A surface that mixes acidic and basic side chains with aromatic rings poses a chemical problem: a binder must cover the greasy parts without burying charges that have no partner. Here that surface belongs to the bacterial large ribosomal subunit protein bL9, and the binder is an antibody Fv. All structures and effects on binding are computed, and none has been tested experimentally.

Target: MKVILLKDVKGLGKKDDVVNASDGYARNYLIPRGLGVEATESSIRQLKEKKRMEEEKKAREKKEAQDLAQRLNSTGVVIKVKAGNDKIFGSVTSKEIAEKLKEQHGIDVDKRKIMLEEPIKYLGTFYVDVWLYPEVTAKLKVVIEGE

Starting design: VH: QVQLQQSDAELVKPGASVKISCKASGYIFINRAMHWVKQKPEQGLEWIGYIHTIRGSTKYNEKFKGKATLTADKSSSTAYMQLNSLTSEDSAVYFCKMGQILYWGQGTTLTVSS VL: DIVMTQSQKFMSTSLGNRVSVTCKASQNVDYKLAWFQQKPGQSPKTLIYSADLRASGVPDRFTGSGSGTDFTLTINNVQSEDLAEYFCQQSKSGPRTFGGGTKLEIK

Numbering is sequential along each chain rather than by an antibody scheme. Binder residues are marked VH or VL, and unmarked residues are the target's. Each design is built on the running best and compared with it.

Q: Does VH I30R + VL S56D make a better or a worse predicted binder?

A: Neither; it stays comparable. In CDR-L2, VL Ser56 rests against Glu135, whereas aspartate hydrogen-bonds to Trp131 and the Glu135 backbone and touches Pro134. In CDR-H1, VH Ile30 has no steady contact, and arginine brings positive charge near Lys139. Gain and repulsion may cancel. The starting design remains the running best.

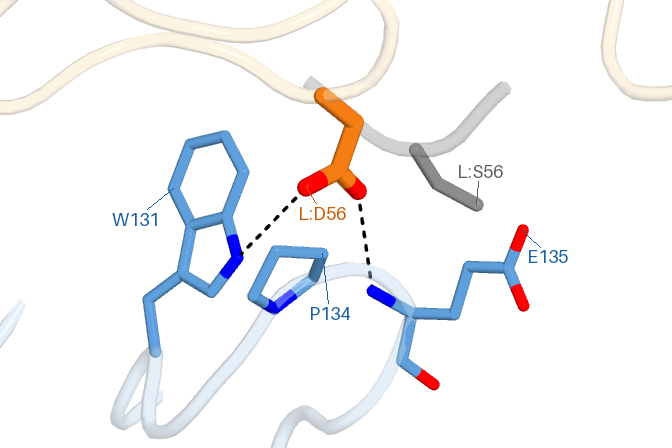
VL S56D is shown with Trp131, Pro134 and Glu135, with the old side chain gray, the new one orange and target residues blue. In every panel, a dashed line is a polar contact in that particular model; some don't hold up in repeat predictions, and the text doesn't count them.

Q: What is the predicted effect of VH N31T + VL D52E on binding?

A: Positive. VH Thr31 lies against Tyr127 as asparagine did, and the longer VL Glu52 keeps the salt bridge to Arg112. Elsewhere, VH Arg55 gains a salt bridge to Asp86, while VL Ser50 loses a backbone hydrogen bond to Arg112. A small shift in fit may be responsible, though neither replacement can be credited alone. Both are carried forward.

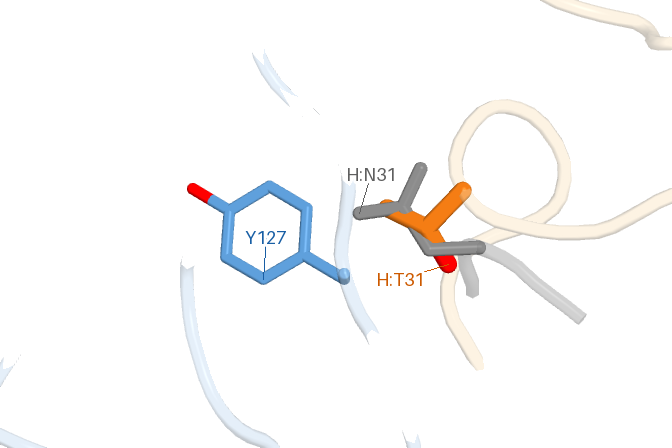
VH N31T is shown with Tyr127.

Q: Compared with the running best, does VL Y31L + VL Y49L improve predicted binding?

A: No, it declines. In CDR-L1, VL Leu31 still meets Arg112, but without a ring to lay against the arginine's charged end. In the framework, VL Tyr49 covers Met115 and Trp131, while leucine holds neither steadily. Either lost ring could matter, and the pair is dropped.

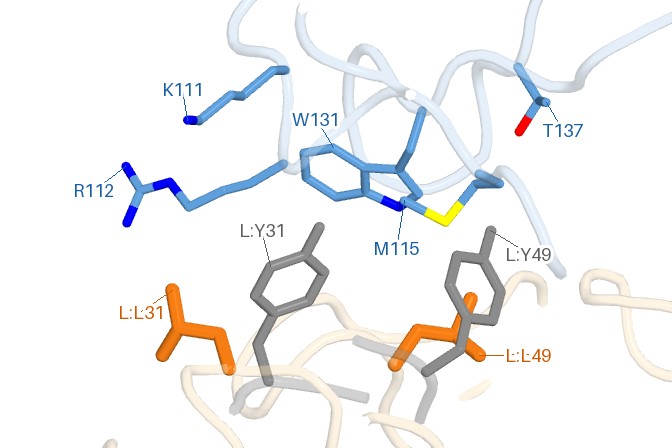
VL Y49L and VL Y31L are shown with Lys111, Arg112, Met115, Trp131 and Thr137.

Q: Weaker or stronger in the model: the binder with VL Y31F + VL S56D?

A: Weaker. VL Phe31 keeps the Arg112 contact but lacks tyrosine's hydroxyl. VL Ser56, which by now hydrogen-bonds to Glu135, becomes an acid beside that acid. Repulsion is plausible, although the same replacement was tolerated earlier with different contacts. New CDR-H1 contacts with Phe126, Tyr127 and Lys139 do not rescue the design, which is set aside.

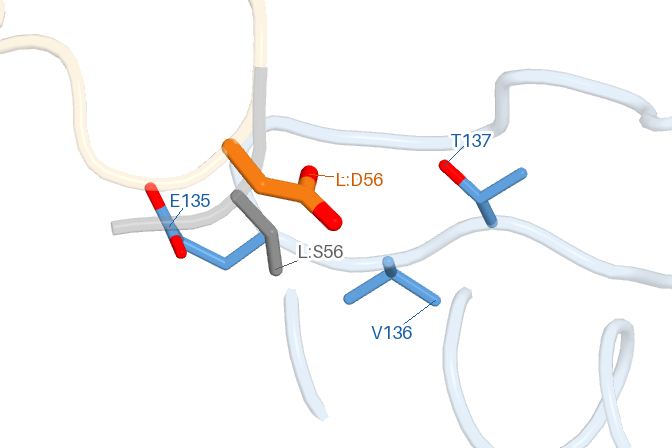
VL S56D is shown with Glu135, Val136 and Thr137.

Q: Does VH G99I + VL Y49V reduce predicted binding?

A: No, it holds. In CDR-H3, VH Gly99 only grazes Glu117, whereas isoleucine presses against it. VL Val49 keeps Met115 but gives up Trp131, and nearby hydrogen bonds to Glu135 disappear. The added contact may offset these losses, or VL Tyr49 may be dispensable. The running best stands.

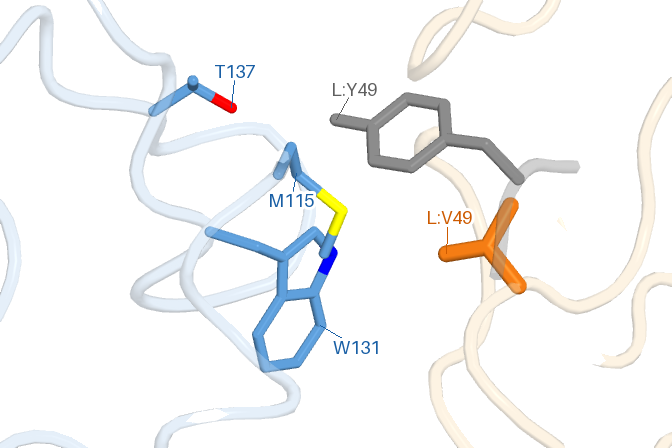
VL Y49V is shown with Met115, Trp131 and Thr137.

Q: Does VH I28L + VL Y31S make a better or a worse predicted binder?

A: A far worse one. The design cannot be placed reliably on the target, so its contacts are unknown. VH Ile28 has no steady partner beforehand, whereas VL Tyr31 lies against Arg112, making the lost tyrosine the likelier cause. Neither replacement is kept.

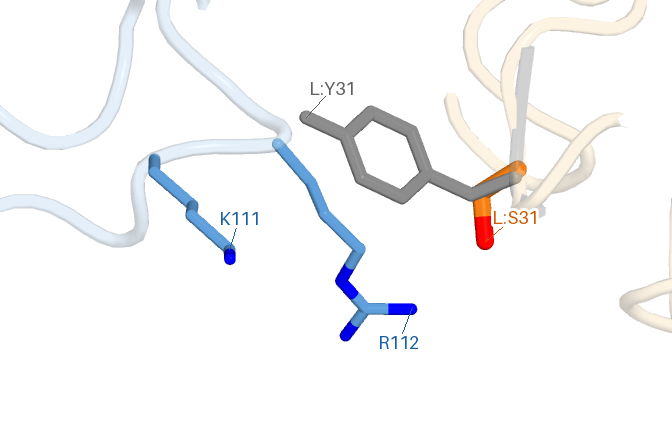
VL Y31S, laid onto the earlier design's pose, is shown with Lys111 and Arg112.

Q: What is the predicted effect of VL S50M + VL L53Y on binding?

A: Negative. VL Ser50 hydrogen-bonds to the Arg112 backbone, and methionine trades that bond for contact with Met115. VL Tyr53 meets Lys113 and Trp131 just as leucine does. The lost bond or extra bulk in CDR-L2 may be the cost, and the pair is discarded.

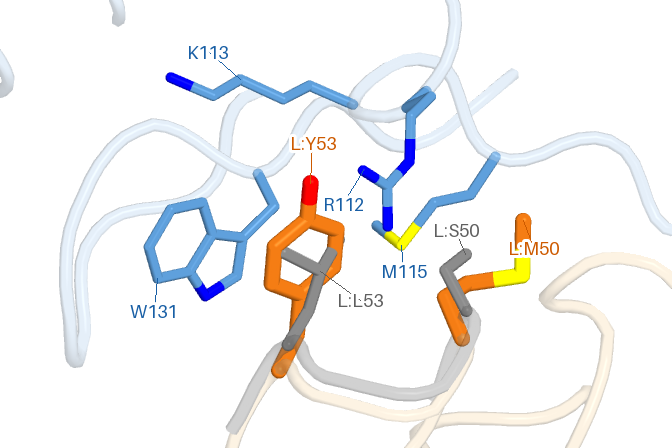
VL L53Y and VL S50M are shown with Arg112, Lys113, Met115 and Trp131.

Q: Compared with the running best, does VH A33Y + VH H52W improve predicted binding?

A: Yes, it improves. VH Ala33 hardly reaches Glu117, while tyrosine lies along both Glu117 and Glu118. In CDR-H2, VH His52 has no steady partner, but tryptophan meets Tyr122 and Phe126, and VH Ile54 now touches Phe126 too. The larger rings probably fill empty space, covering aromatic surface and the glutamates' carbon stems. This becomes the running best.

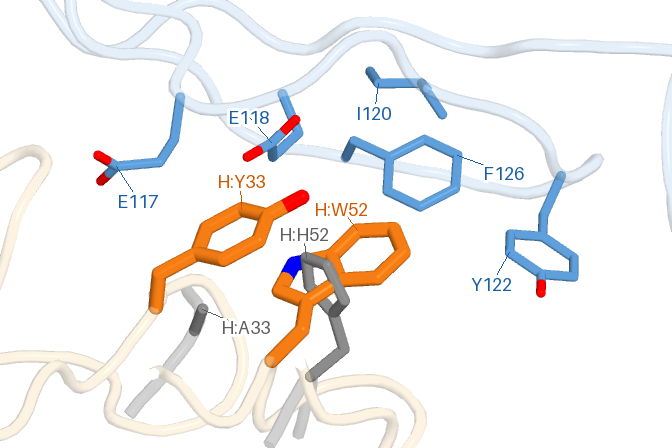
VH H52W and VH A33Y are shown with Glu117, Glu118, Ile120, Tyr122 and Phe126.

Q: Weaker or stronger in the model: the binder with VH Q100P + VH I101L?

A: Stronger. VH Gln100 only skims Met115, Leu116 and Glu117, and VH Ile101 skims Asp129. Proline and leucine both settle against Met115, with leucine also contacting Asp129. Nonpolar side chains suit methionine, and proline may additionally steady CDR-H3. Both replacements join the running best.

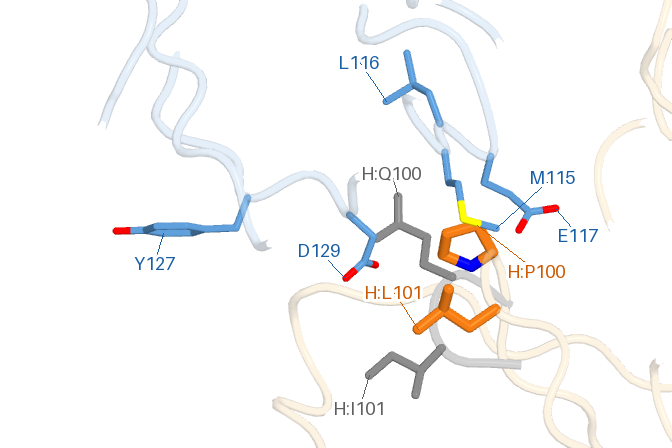
VH Q100P and VH I101L are shown with Met115, Leu116, Glu117, Tyr127 and Asp129.

Q: Does VH S57T + VH G99A reduce predicted binding?

A: No, it holds. VH Thr57 brushes Tyr122 where serine has no steady contact, and VH Ala99 meets Glu117 more fully than glycine. Meanwhile VH Lys59 loses its salt bridge to Glu118. The two added methyl groups appear to bring no net benefit and are not kept.

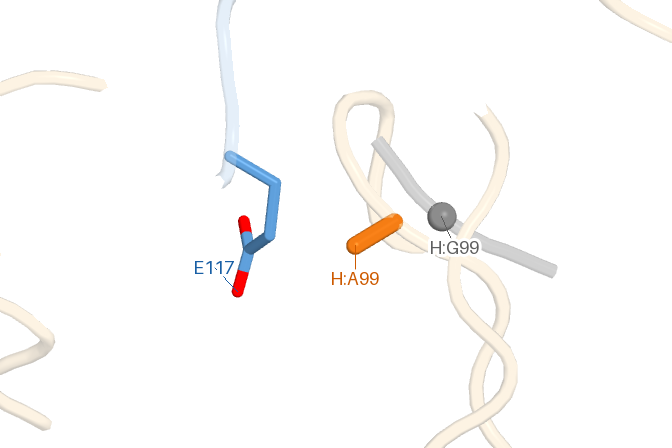
VH G99A is shown with Glu117.

Q: Does VH Y33E + VL S50G make a better or a worse predicted binder?

A: A much worse one. The VH Tyr33 ring over Glu117 and Glu118 gives way to a negative charge near Glu117. VL Gly50 loses serine's faint touch on Arg112, and VH Ile54 leaves Phe126. Lost packing and repulsion at the glutamates are the likeliest explanation. The running best is unchanged.

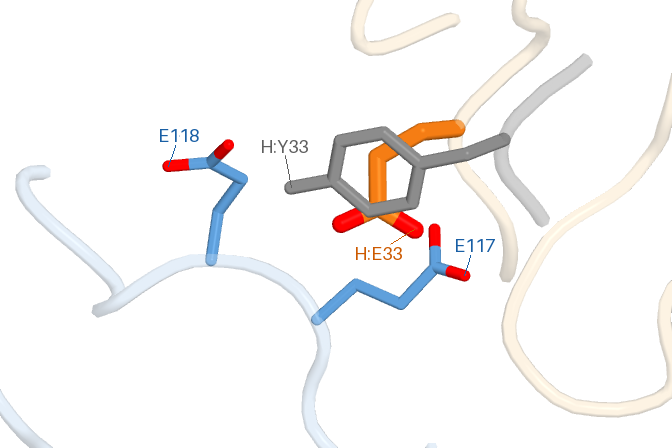
VH Y33E is shown with Glu117 and Glu118.

Q: What is the predicted effect of VH T31D + VL G94V on binding?

A: Neutral. VH Asp31 turns threonine's by now faint contact with Tyr127 into a hydrogen bond to its backbone. In CDR-L3, VL Val94 grazes Glu118, where glycine has no steady contact. Polar links to Glu117, Glu118 and Glu135 are lost elsewhere, perhaps cancelling the gains. Neither replacement goes forward.

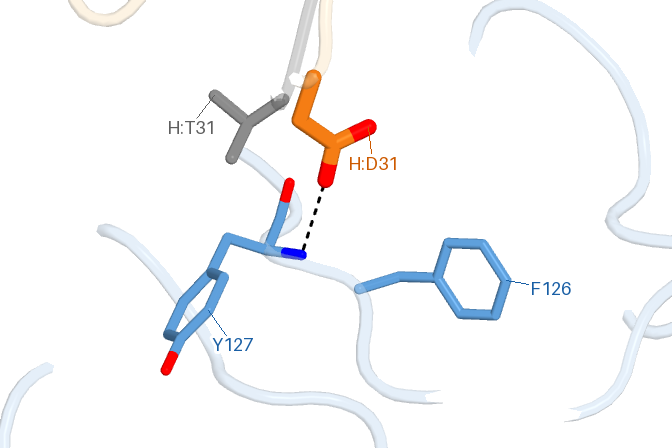
VH T31D is shown with Phe126 and Tyr127.

Q: Compared with the running best, does VH G99S + VL R96H improve predicted binding?

A: No, it is on a par. VL Arg96 forms salt bridges with Glu117 and Glu118, while histidine scarcely reaches Glu117. VH Ser99 adds a hydrogen bond to Glu117 as VH His35 loses one, and CDR-H1 gains contacts with Tyr127 and Lys139. These gains may compensate, or the bridges may contribute little. The running best stays.

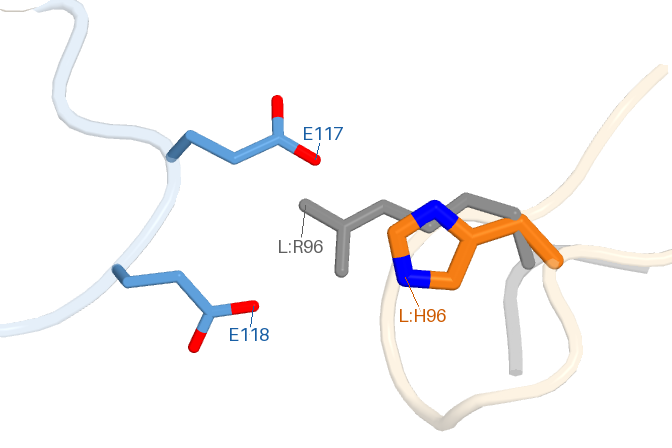
VL R96H is shown with Glu117 and Glu118.

Q: Weaker or stronger in the model: the binder with VH I54F + VH P100R?

A: Far weaker. VH Phe54 loses isoleucine's contact with Phe126, and the VH Lys59 bridge to Glu118 breaks. VH Arg100 extends beyond proline's Met115 contact to Leu116 and Glu117, making a backbone hydrogen bond to Glu117 but no salt bridge. Poorly fitting bulk or an unpaired charge could be responsible. Both are dropped.

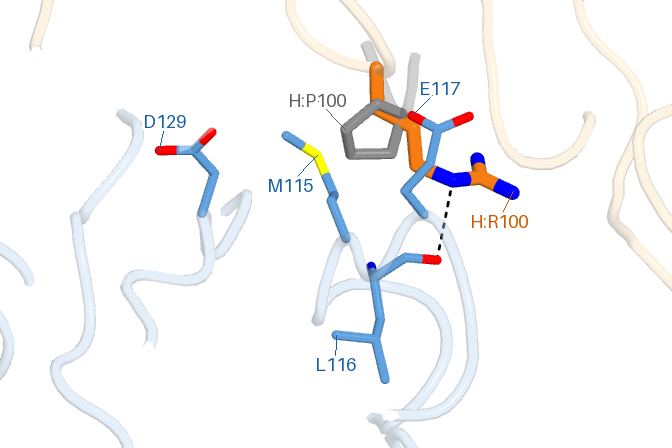
VH P100R is shown with Met115, Leu116, Glu117 and Asp129.

Q: Does VL R54S + VL R96S reduce predicted binding?

A: No, it holds. VL Ser54 keeps arginine's backbone hydrogen bond to Trp131, which needs no particular side chain, but loses Pro134. VL Ser96 gives up both glutamate salt bridges, and VH Tyr50 and VH Lys59 lose polar links to Glu118. The contacts do not explain this tolerance; perhaps the bridges only just repay the cost of shedding water. The pair is not adopted.

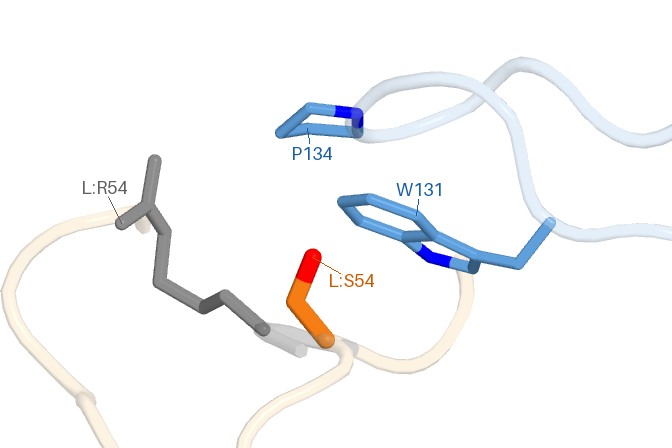
VL R54S is shown with Trp131 and Pro134.

The best design overall combines VH N31T + VH A33Y + VH H52W + VH Q100P + VH I101L + VL D52E. It is predicted to bind far better than the start, with a confidently modelled interface.

Final design: VH: QVQLQQSDAELVKPGASVKISCKASGYIFITRYMHWVKQKPEQGLEWIGYIWTIRGSTKYNEKFKGKATLTADKSSSTAYMQLNSLTSEDSAVYFCKMGPLLYWGQGTTLTVSS VL: DIVMTQSQKFMSTSLGNRVSVTCKASQNVDYKLAWFQQKPGQSPKTLIYSAELRASGVPDRFTGSGSGTDFTLTINNVQSEDLAEYFCQQSKSGPRTFGGGTKLEIK

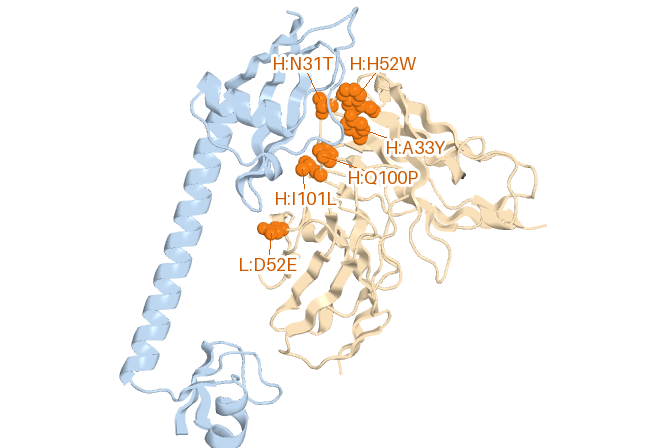
The final complex is shown with the target pale blue, the binder pale orange and side chains that differ from the start as orange spheres.

The predictions favor close packing on this target, although replacements always came in pairs, leaving individual contributions uncertain. They favor large aromatics at VH 33, over Glu117 and Glu118, and at VH 52, against Tyr122 and Phe126, with isoleucine alongside at VH 54. Met115 suits nonpolar proline and leucine at VH 100 and VH 101. Arg112 suits glutamate at VL 52 and tyrosine at VL 31, where every design with a replacement fares worse.

Salt bridges from VH Arg32 to Asp129 and VH Arg55 to Asp86 round out the modelled interface, while VL 96 and VH 99 tolerate several side chains. The predictions argue against an acid at VH 33, the bulky pairing of VH Phe54 with VH Arg100, and, more tentatively, giving up serine at VL 50.